The target is a KOW domain-containing protein from Rhodospirillales.

Target sequence: MITAASFRVGDRVTVHSGQSGPQAIATVERFTHDKRCMVLSDGTEWRADGRRQWGFRGSFYKGPVVEPIAEGDEDHVSKRRGIGALRKFADGLTMDSPLSGEALRRILDAVDREKAAVGGESATNT

Starting nanobody, numbered sequentially along the chain: EVQLVESGGGVVQPGGSLRLSCVASRILFWIEDIAWYRQTPGNQRDWLATILDDDTTNYADSVKGRFTVSRDNAKNTVYLQMNSLRPEDTALYYCRDLLFDYWGQGTLVTVSS

Folding the sequences together gives this model.
Amino acid sequence: MITAASFRVGDRVTVHSGQSGPQAIATVERFTHDKRCMVLSDGTEWRADGRRQWGFRGSFYKGPVVEPIAEGDEDHVSKRRGIGALRKFADGLTMDSPLSGEALRRILDAVDREKAAVGGESATNT
Amino acid sequence: EVQLVESGGGVVQPGGSLRLSCVASRILFWIEDIAWYRQTPGNQRDWLATILDDDTTNYADSVKGRFTVSRDNAKNTVYLQMNSLRPEDTALYYCRDLLFDYWGQGTLVTVSS
Repeated sequence: MITAASFRVGDRVTVHSGQSGPQAIATVERFTHDKRCMVLSDGTEWRADGRRQWGFRGSFYKGPVVEPIAEGDEDHVSKRRGIGALRKFADGLTMDSPLSGEALRRILDAVDREKAAVGGESATNT
Repeated sequence: EVQLVESGGGVVQPGGSLRLSCVASRILFWIEDIAWYRQTPGNQRDWLATILDDDTTNYADSVKGRFTVSRDNAKNTVYLQMNSLRPEDTALYYCRDLLFDYWGQGTLVTVSS
């Protein structure tokens, strides 16, 4: 349930988009239009309750909303962006890359280490 | 730990131009949603401009038309081009990663006649 949140300047918030969940993290920077609207650190403008983005015209899909940041939101957004970044990195590799074969092997070793850590066999306070 | 590093500040005359740069301290940290702020003594940091991971840009009214934010993905660098500088633009300028809330140390811009 999206509450009629009382956002304040400095609040960290999550921008949710459609069916995909958290898309971005931002901070409330200021209010405009006699405090009926708010501007976020990403430059977007919203109704002060976060329910409607200024200029949004989508009737085909549910529009984006702003909610107070919740546990797990940073990780969710980070994961989405990390997946994209890894794909972009891999797509950009050619034989002209300055990364040596040894460097690429070390990257693959790091991938293997992370996959093993998902199994929880050597969990640590990291 | 990731830190952002601003550079390019300096002293310029009114009407002049400067280009600020923002990079991450680690080469594997991919900077994505970056906002620029500035701060004068005794005041809160003011948001100026943002560039998102899809290169969408947004500007505060106070700088629209004079400042341009851009990205060079090959260098993993975000720039703030500041034109038609005024004495009121004198401030410490910061870049900020919006996802992880990382800030730089700031770079000083002084506009004086």

Structures and binding effects alike are computed estimates, and none has been tested by experiment.

## Mutant 1: W30F and I31L

W30F and I31L in the binder's CDR1 together rank far better than the starting design. W30 rested against the target's helical A85, which F30 only grazes. I31 had no consistent contact, whereas L31 lies against target R81 and hydrogen-bonds to it through its own backbone, while binder E32 withdraws from that arginine. In CDR3, L98 gains a backbone hydrogen bond to target R12, D101 meets R12, and L99 reaches target E74. Both loops seem better seated, though neither mutation can be credited alone. This mutant becomes the parent sequence.

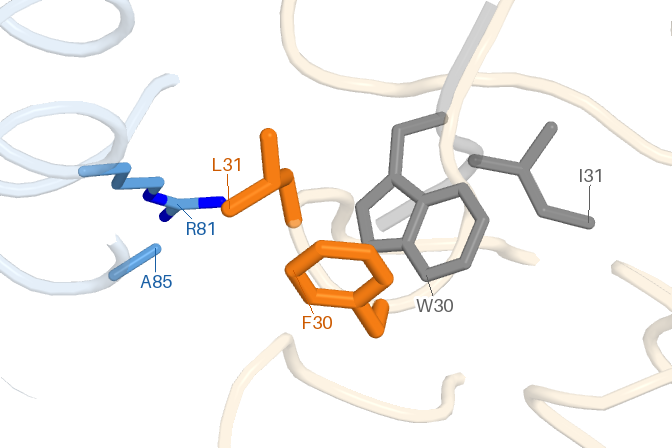
W30F and I31L near target R81 and A85, with old side chains gray, new ones orange and target residues blue. Throughout, dashed lines are the polar contacts of just the one model drawn; a bond that most other predictions lack is treated as absent in the text.

## Mutant 2: D33L

With D33L in CDR1, predicted binding is far weaker. The binder's aspartate formed a salt bridge with target R81, which leucine cannot make, and the mutant has no reliable modeled placement.

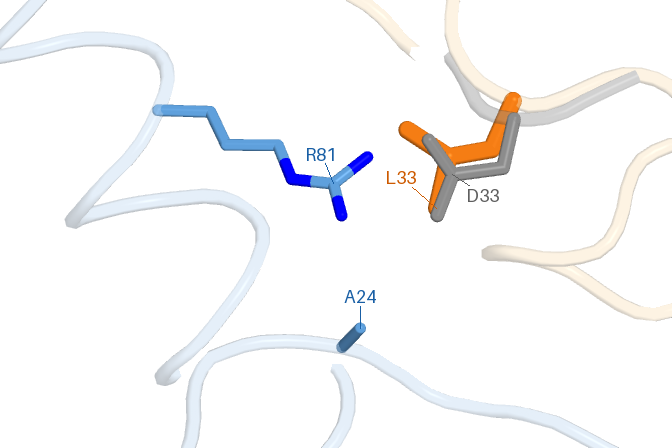
D33L overlaid on the parent pose, beside target A24 and R81.

## Mutant 3: E32Q

E32Q ranks worse than the parent sequence. Binder E32 only brushed target R81, and Q32 makes no lasting contact. Neighboring L31 also loses its hydrogen bond and packing with R81, so the negative charge may help hold CDR1 near the arginine.

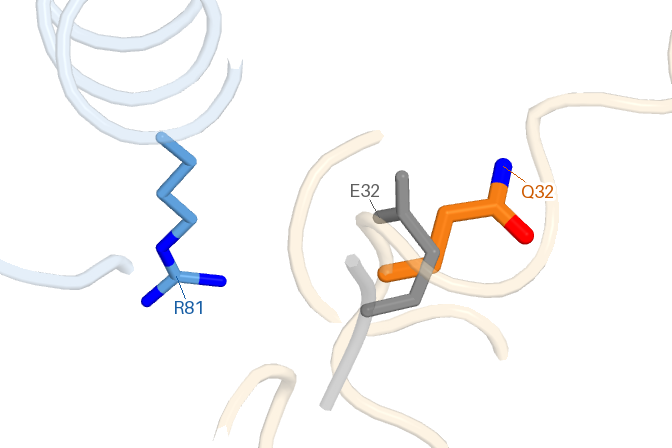
E32Q near target R81.

## Mutant 4: L98A and L99R

Combining L98A and L99R in CDR3 gives much weaker predicted binding. Binder L98 lay against the target's loop residues S41 and D42, while L99 nestled among I25, E74, V77 and S78. The mutant finds no dependable pose. Shrinking one leucine and putting a charge in the other's partly nonpolar site could each contribute.

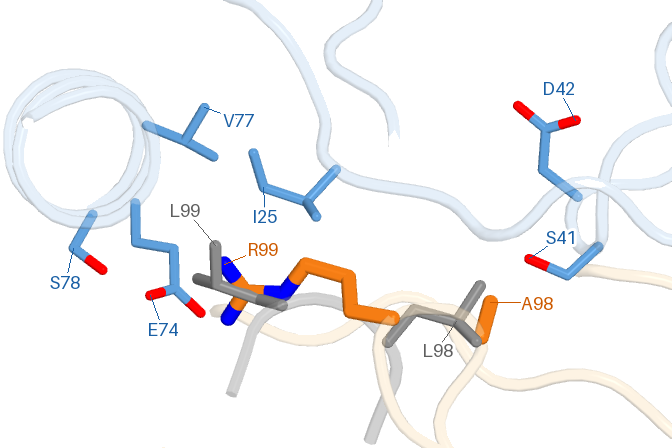
L98A and L99R with target I25, S41, D42, E74, V77 and S78.

## Mutant 5: D33E

D33E ranks far worse. Glutamate retains the charge that paired binder D33 with target R81, yet the complex can no longer be modeled with confidence. The position appears to need aspartate's shorter reach as well as its charge.

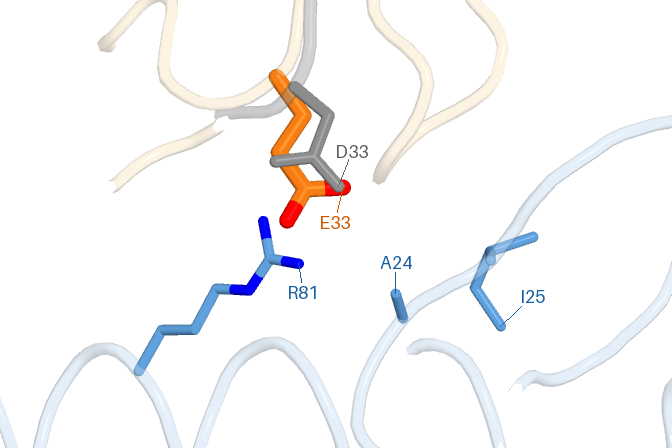
D33E overlaid on the parent pose, beside target A24, I25 and R81.

## Mutant 6: L31G and R96S

Predicted binding weakens sharply with L31G and R96S. Glycine removes the CDR1 side chain that leaned on target R81, and serine replaces the CDR3 arginine that hydrogen-bonded to target T27. No convincing pose emerges, and the two losses cannot be separated here.

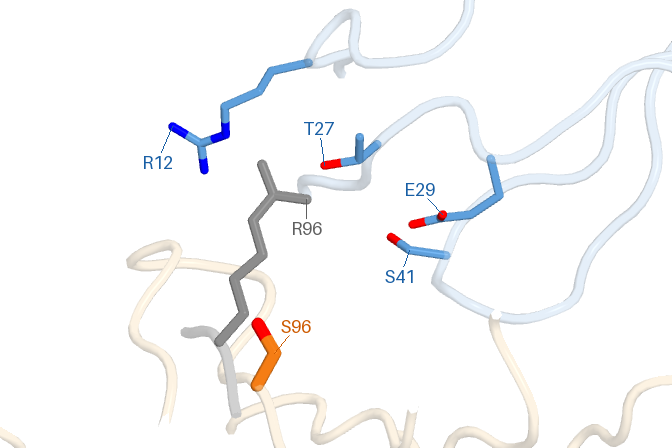
R96S with target R12, T27, E29 and S41.

## Mutant 7: L31Y and L98T

The pair L31Y and L98T ranks far below the parent sequence. Binder Y31 lies against target A85 and K88, giving up the leucine's contacts with R81. T98 only skims target R12, I25 and S41, without L98's backbone hydrogen bond or close fit against S41 and D42. Binder L99 and D101 lose contacts too, suggesting that both loops are less well seated.

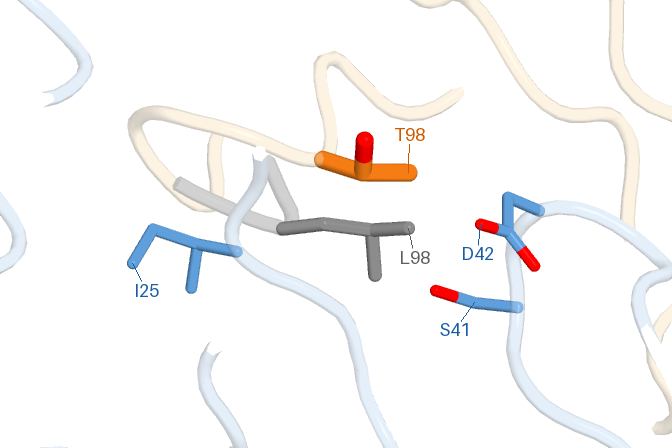
L98T with target I25, S41 and D42.

## Mutant 8: D33W

D33W makes predicted binding far weaker and leaves the binder's placement uncertain. A bulky, neutral ring cannot replace the salt bridge to target R81, again pointing to a need for a short acid.

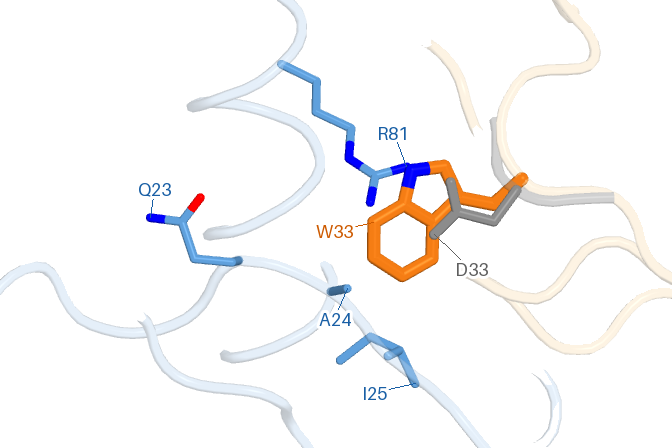
D33W overlaid on the parent pose, beside target Q23, A24, I25 and R81.

## Mutant 9: L52R

L52R in CDR2 ranks about level with the parent sequence, which is retained. The binder's leucine rested on target D42, and arginine makes only glancing contact with D42 and T44. No salt bridge forms despite the nearby acid, which may be why the added charge brings no gain.

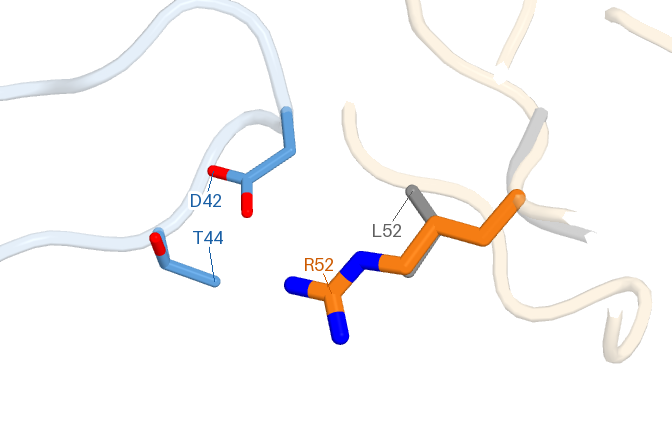
L52R near target D42 and T44.

## Mutant 10: L31I and E32Q

Together, L31I and E32Q rank far worse. Binder Q32 now lies against target R81, but I31 loses the leucine's hold on it. Binder L52 also leaves target D42, and L98 loses its hydrogen bond to target R12. The drop exceeds that of E32Q alone, suggesting that leucine suits position 31 better than isoleucine, which branches closer to the backbone.

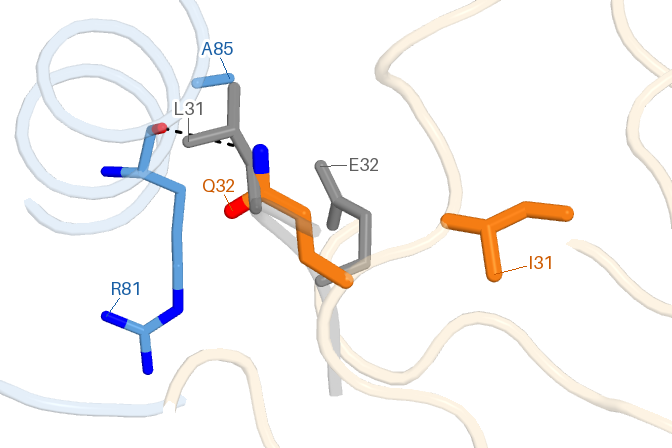
L31I and E32Q near target R81 and A85.

## Mutant 11: E32Q and L52N

Predicted binding is much weaker for E32Q with L52N. Binder Q32 gains packing and a hydrogen bond to the backbone of target R81, and L99 also reaches that arginine. However, L31 lets go of R81, N52 scarcely reaches target D42, and L98 loses its bond to target R12. The new contacts apparently do not make up for those displaced.

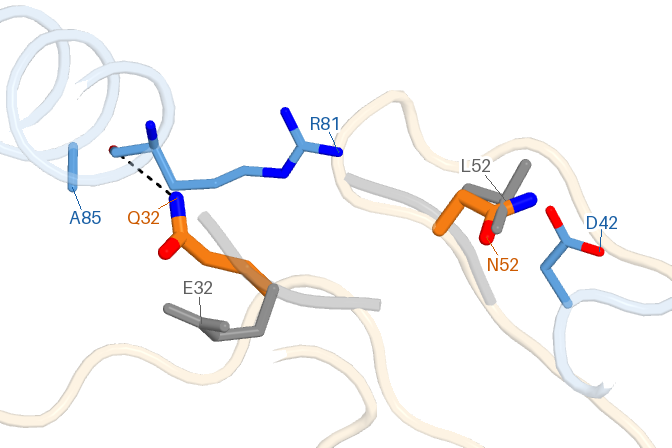
E32Q and L52N with target D42, R81 and A85.

## Mutant 12: N58Q

N58Q in CDR2 ranks far worse. The binder's asparagine hydrogen-bonded to the backbone of target D42, while glutamine keeps only the contact with G43. The pose shifts, and binder L31 no longer rests on target R81. The longer side chain probably puts the amide out of register with the backbone.

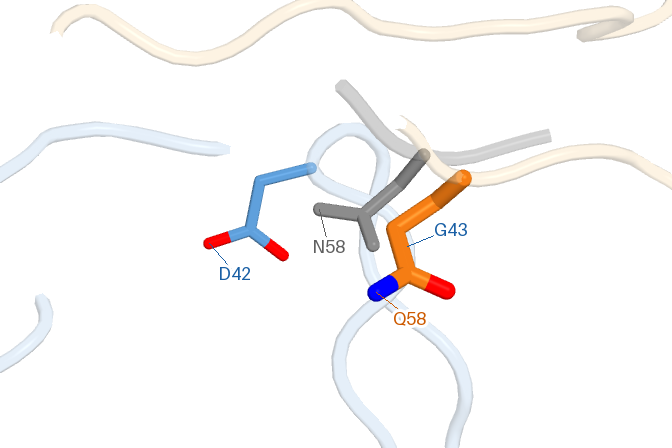
N58Q beside target D42 and G43.

## Mutant 13: D101N

With D101N in CDR3, predicted binding is stronger. The binder's aspartate both lay against target R12 and formed a salt bridge with it. The similarly sized, neutral asparagine keeps only the packing. These contacts do not explain the gain, but they suggest that the charge is dispensable. D101N joins W30F and I31L in the parent sequence.

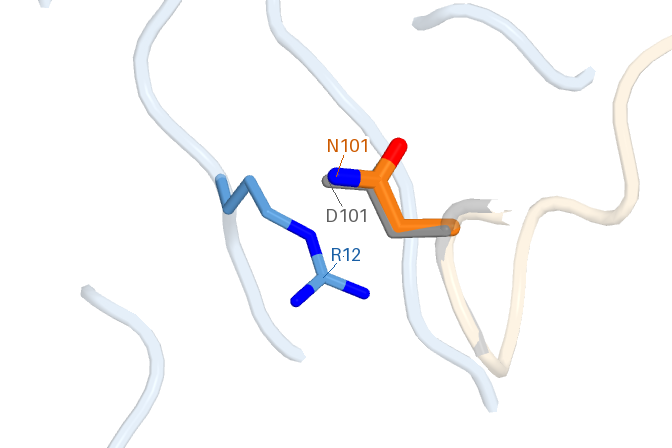
D101N beside target R12.

## Mutant 14: D53Y

D53Y in CDR2 leaves the ranking essentially unchanged and is not carried forward. Tyrosine preserves binder D53's packing against target R81 but gives up its salt bridge. The ring may compensate by lying along the arginine, or this salt bridge may matter little.

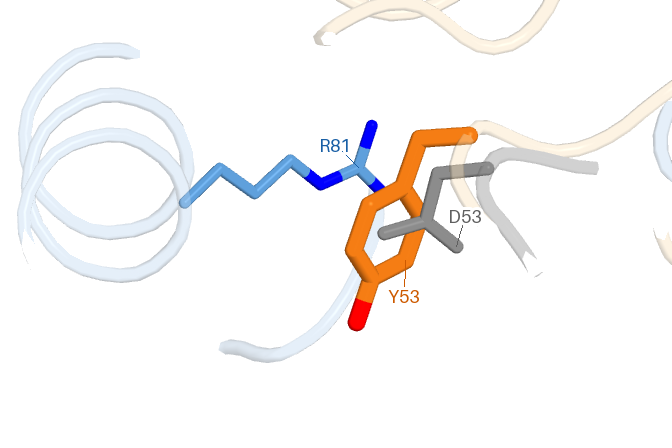
D53Y beside target R81.

## Mutant 15: D33A and D53N

D33A with D53N gives far weaker predicted binding. Both binder aspartates lose their salt bridges to target R81, with A33 out of contact and N53 merely resting against it. Binder L31, L99 and N101 also lose interactions. Since position 53 tolerates neutral tyrosine, D33A is the likelier cause, although this pair does not isolate it.

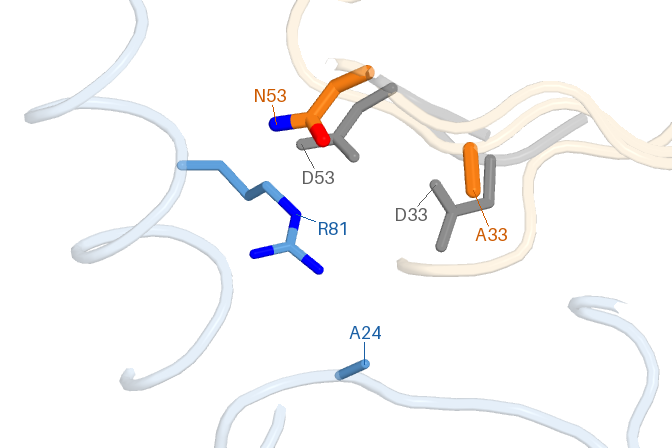
D33A and D53N with target A24 and R81.

## Mutant 16: E32D and A35L

The CDR1 mutations E32D and A35L rank far worse. Binder D32 brushes target R81 much as E32 did, while L35 extends alanine's faint contact with target S41 to T27 and E29. Binder T50 and L98 gain some packing, but framework W47 loses its hydrogen bond to the S41 backbone and its packing on S41 and G43. The larger residue at 35 may push W47 away, though E32D could also contribute.

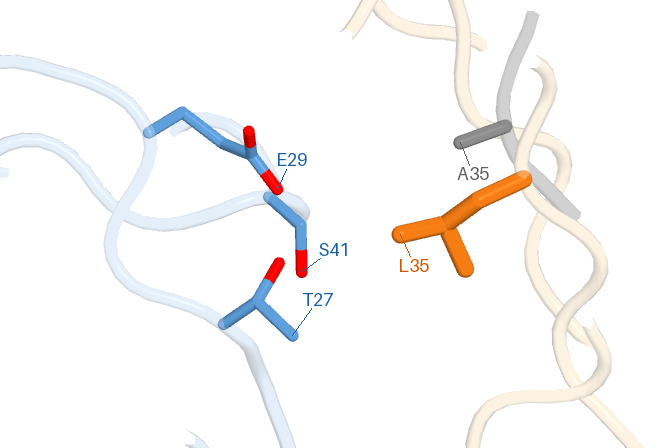
A35L near target T27, E29 and S41.

## Mutant 17: D33S and F100T

Predicted binding falls steeply with D33S and F100T. Binder S33 offers only a light touch in place of the salt bridge to target R81, and T100 loses the phenylalanine's contact with the target's helical S78. Binder L31 gains target A85, but L99 loses E74. Both mutations remove contacts with the helix, so either may be responsible.

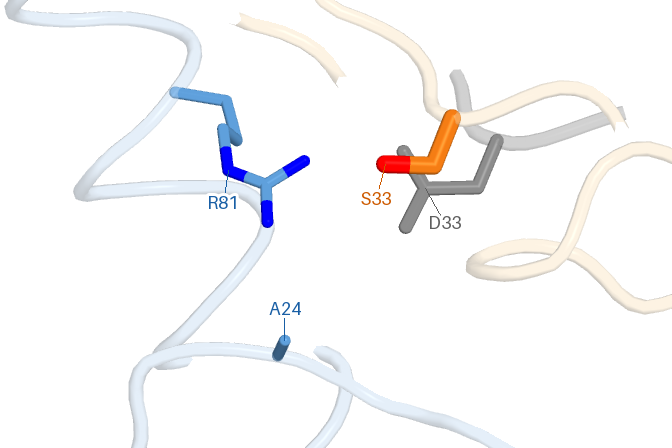
D33S with target A24 and R81.

## Mutant 18: R96N

R96N ranks far below the parent sequence. Binder R96 hydrogen-bonded to T27 and formed a salt bridge with E29 on the target's strand. Asparagine holds neither, and binder D53 also loses packing against target R81. The arginine's bonds seem to outweigh any repulsion from nearby target R12.

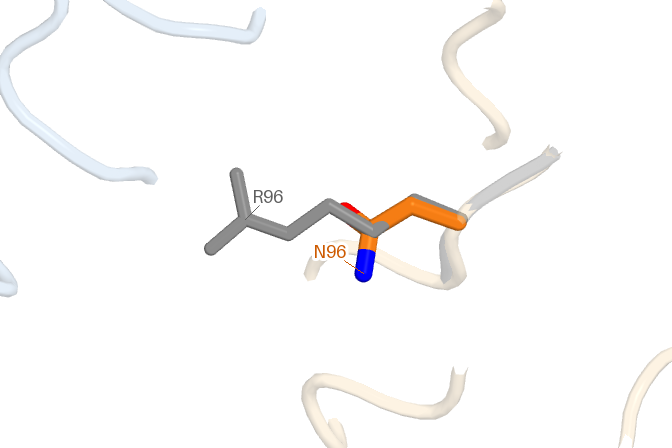
R96N, with no target residue near enough to be drawn.

## Mutant 19: R96T

R96T likewise yields much weaker predicted binding, this time with no trustworthy pose. Threonine lacks the length and charge that let binder R96 engage target T27 and E29, which probably accounts for the loss.

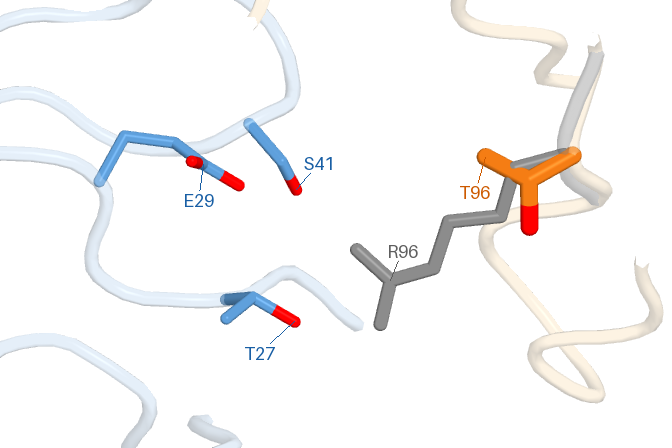
R96T overlaid on the parent pose, beside target T27, E29 and S41.

## Final design and what the target favors

The best design carries W30F, I31L and D101N. It ranks far better than the start, and its interface is predicted with confidence.

Final sequence: EVQLVESGGGVVQPGGSLRLSCVASRILFFLEDIAWYRQTPGNQRDWLATILDDDTTNYADSVKGRFTVSRDNAKNTVYLQMNSLRPEDTALYYCRDLLFNYWGQGTLVTVSS

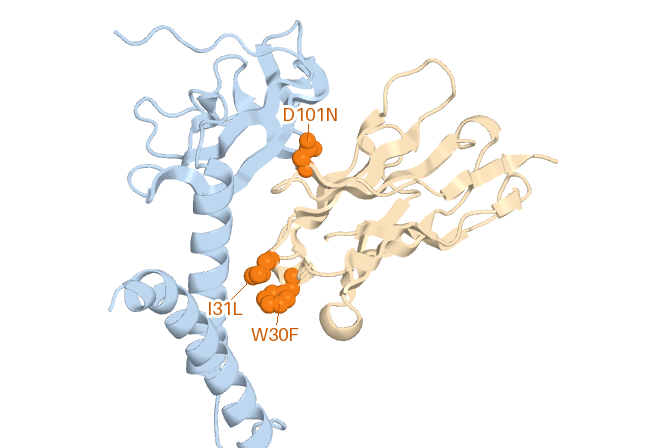
The final complex, with the target pale blue, the binder pale orange and the side chains that differ from the start as orange spheres.

At the target's helical R81, the predictions favor a short acid at binder position 33, leucine at 31 alongside F30, and glutamate over glutamine at 32. At the target's T27 and E29, they favor the long, positive R96. Binder Y37 and W47 also meet E29, though neither is mutated here.

Along the target's S41 to G43, the favored arrangement has binder W47, T50 and N58 hydrogen-bonding to the backbone, with asparagine's length preferred at 58 and position 35 probably best kept small. Hydrophobic L98, L99 and F100 cover the surface from the target's S41 and D42 across I25 to the helix at E74, V77 and S78. Their side chains are tested only in paired mutations, so their individual importance is uncertain.

Neutral asparagine is favored over aspartate at binder position 101, while arginine at 52 and tyrosine at 53 are tolerated without gain. The predictions argue against replacing D33, shortening R96, lengthening N58, or trading the CDR3 hydrophobic residues for small or charged ones.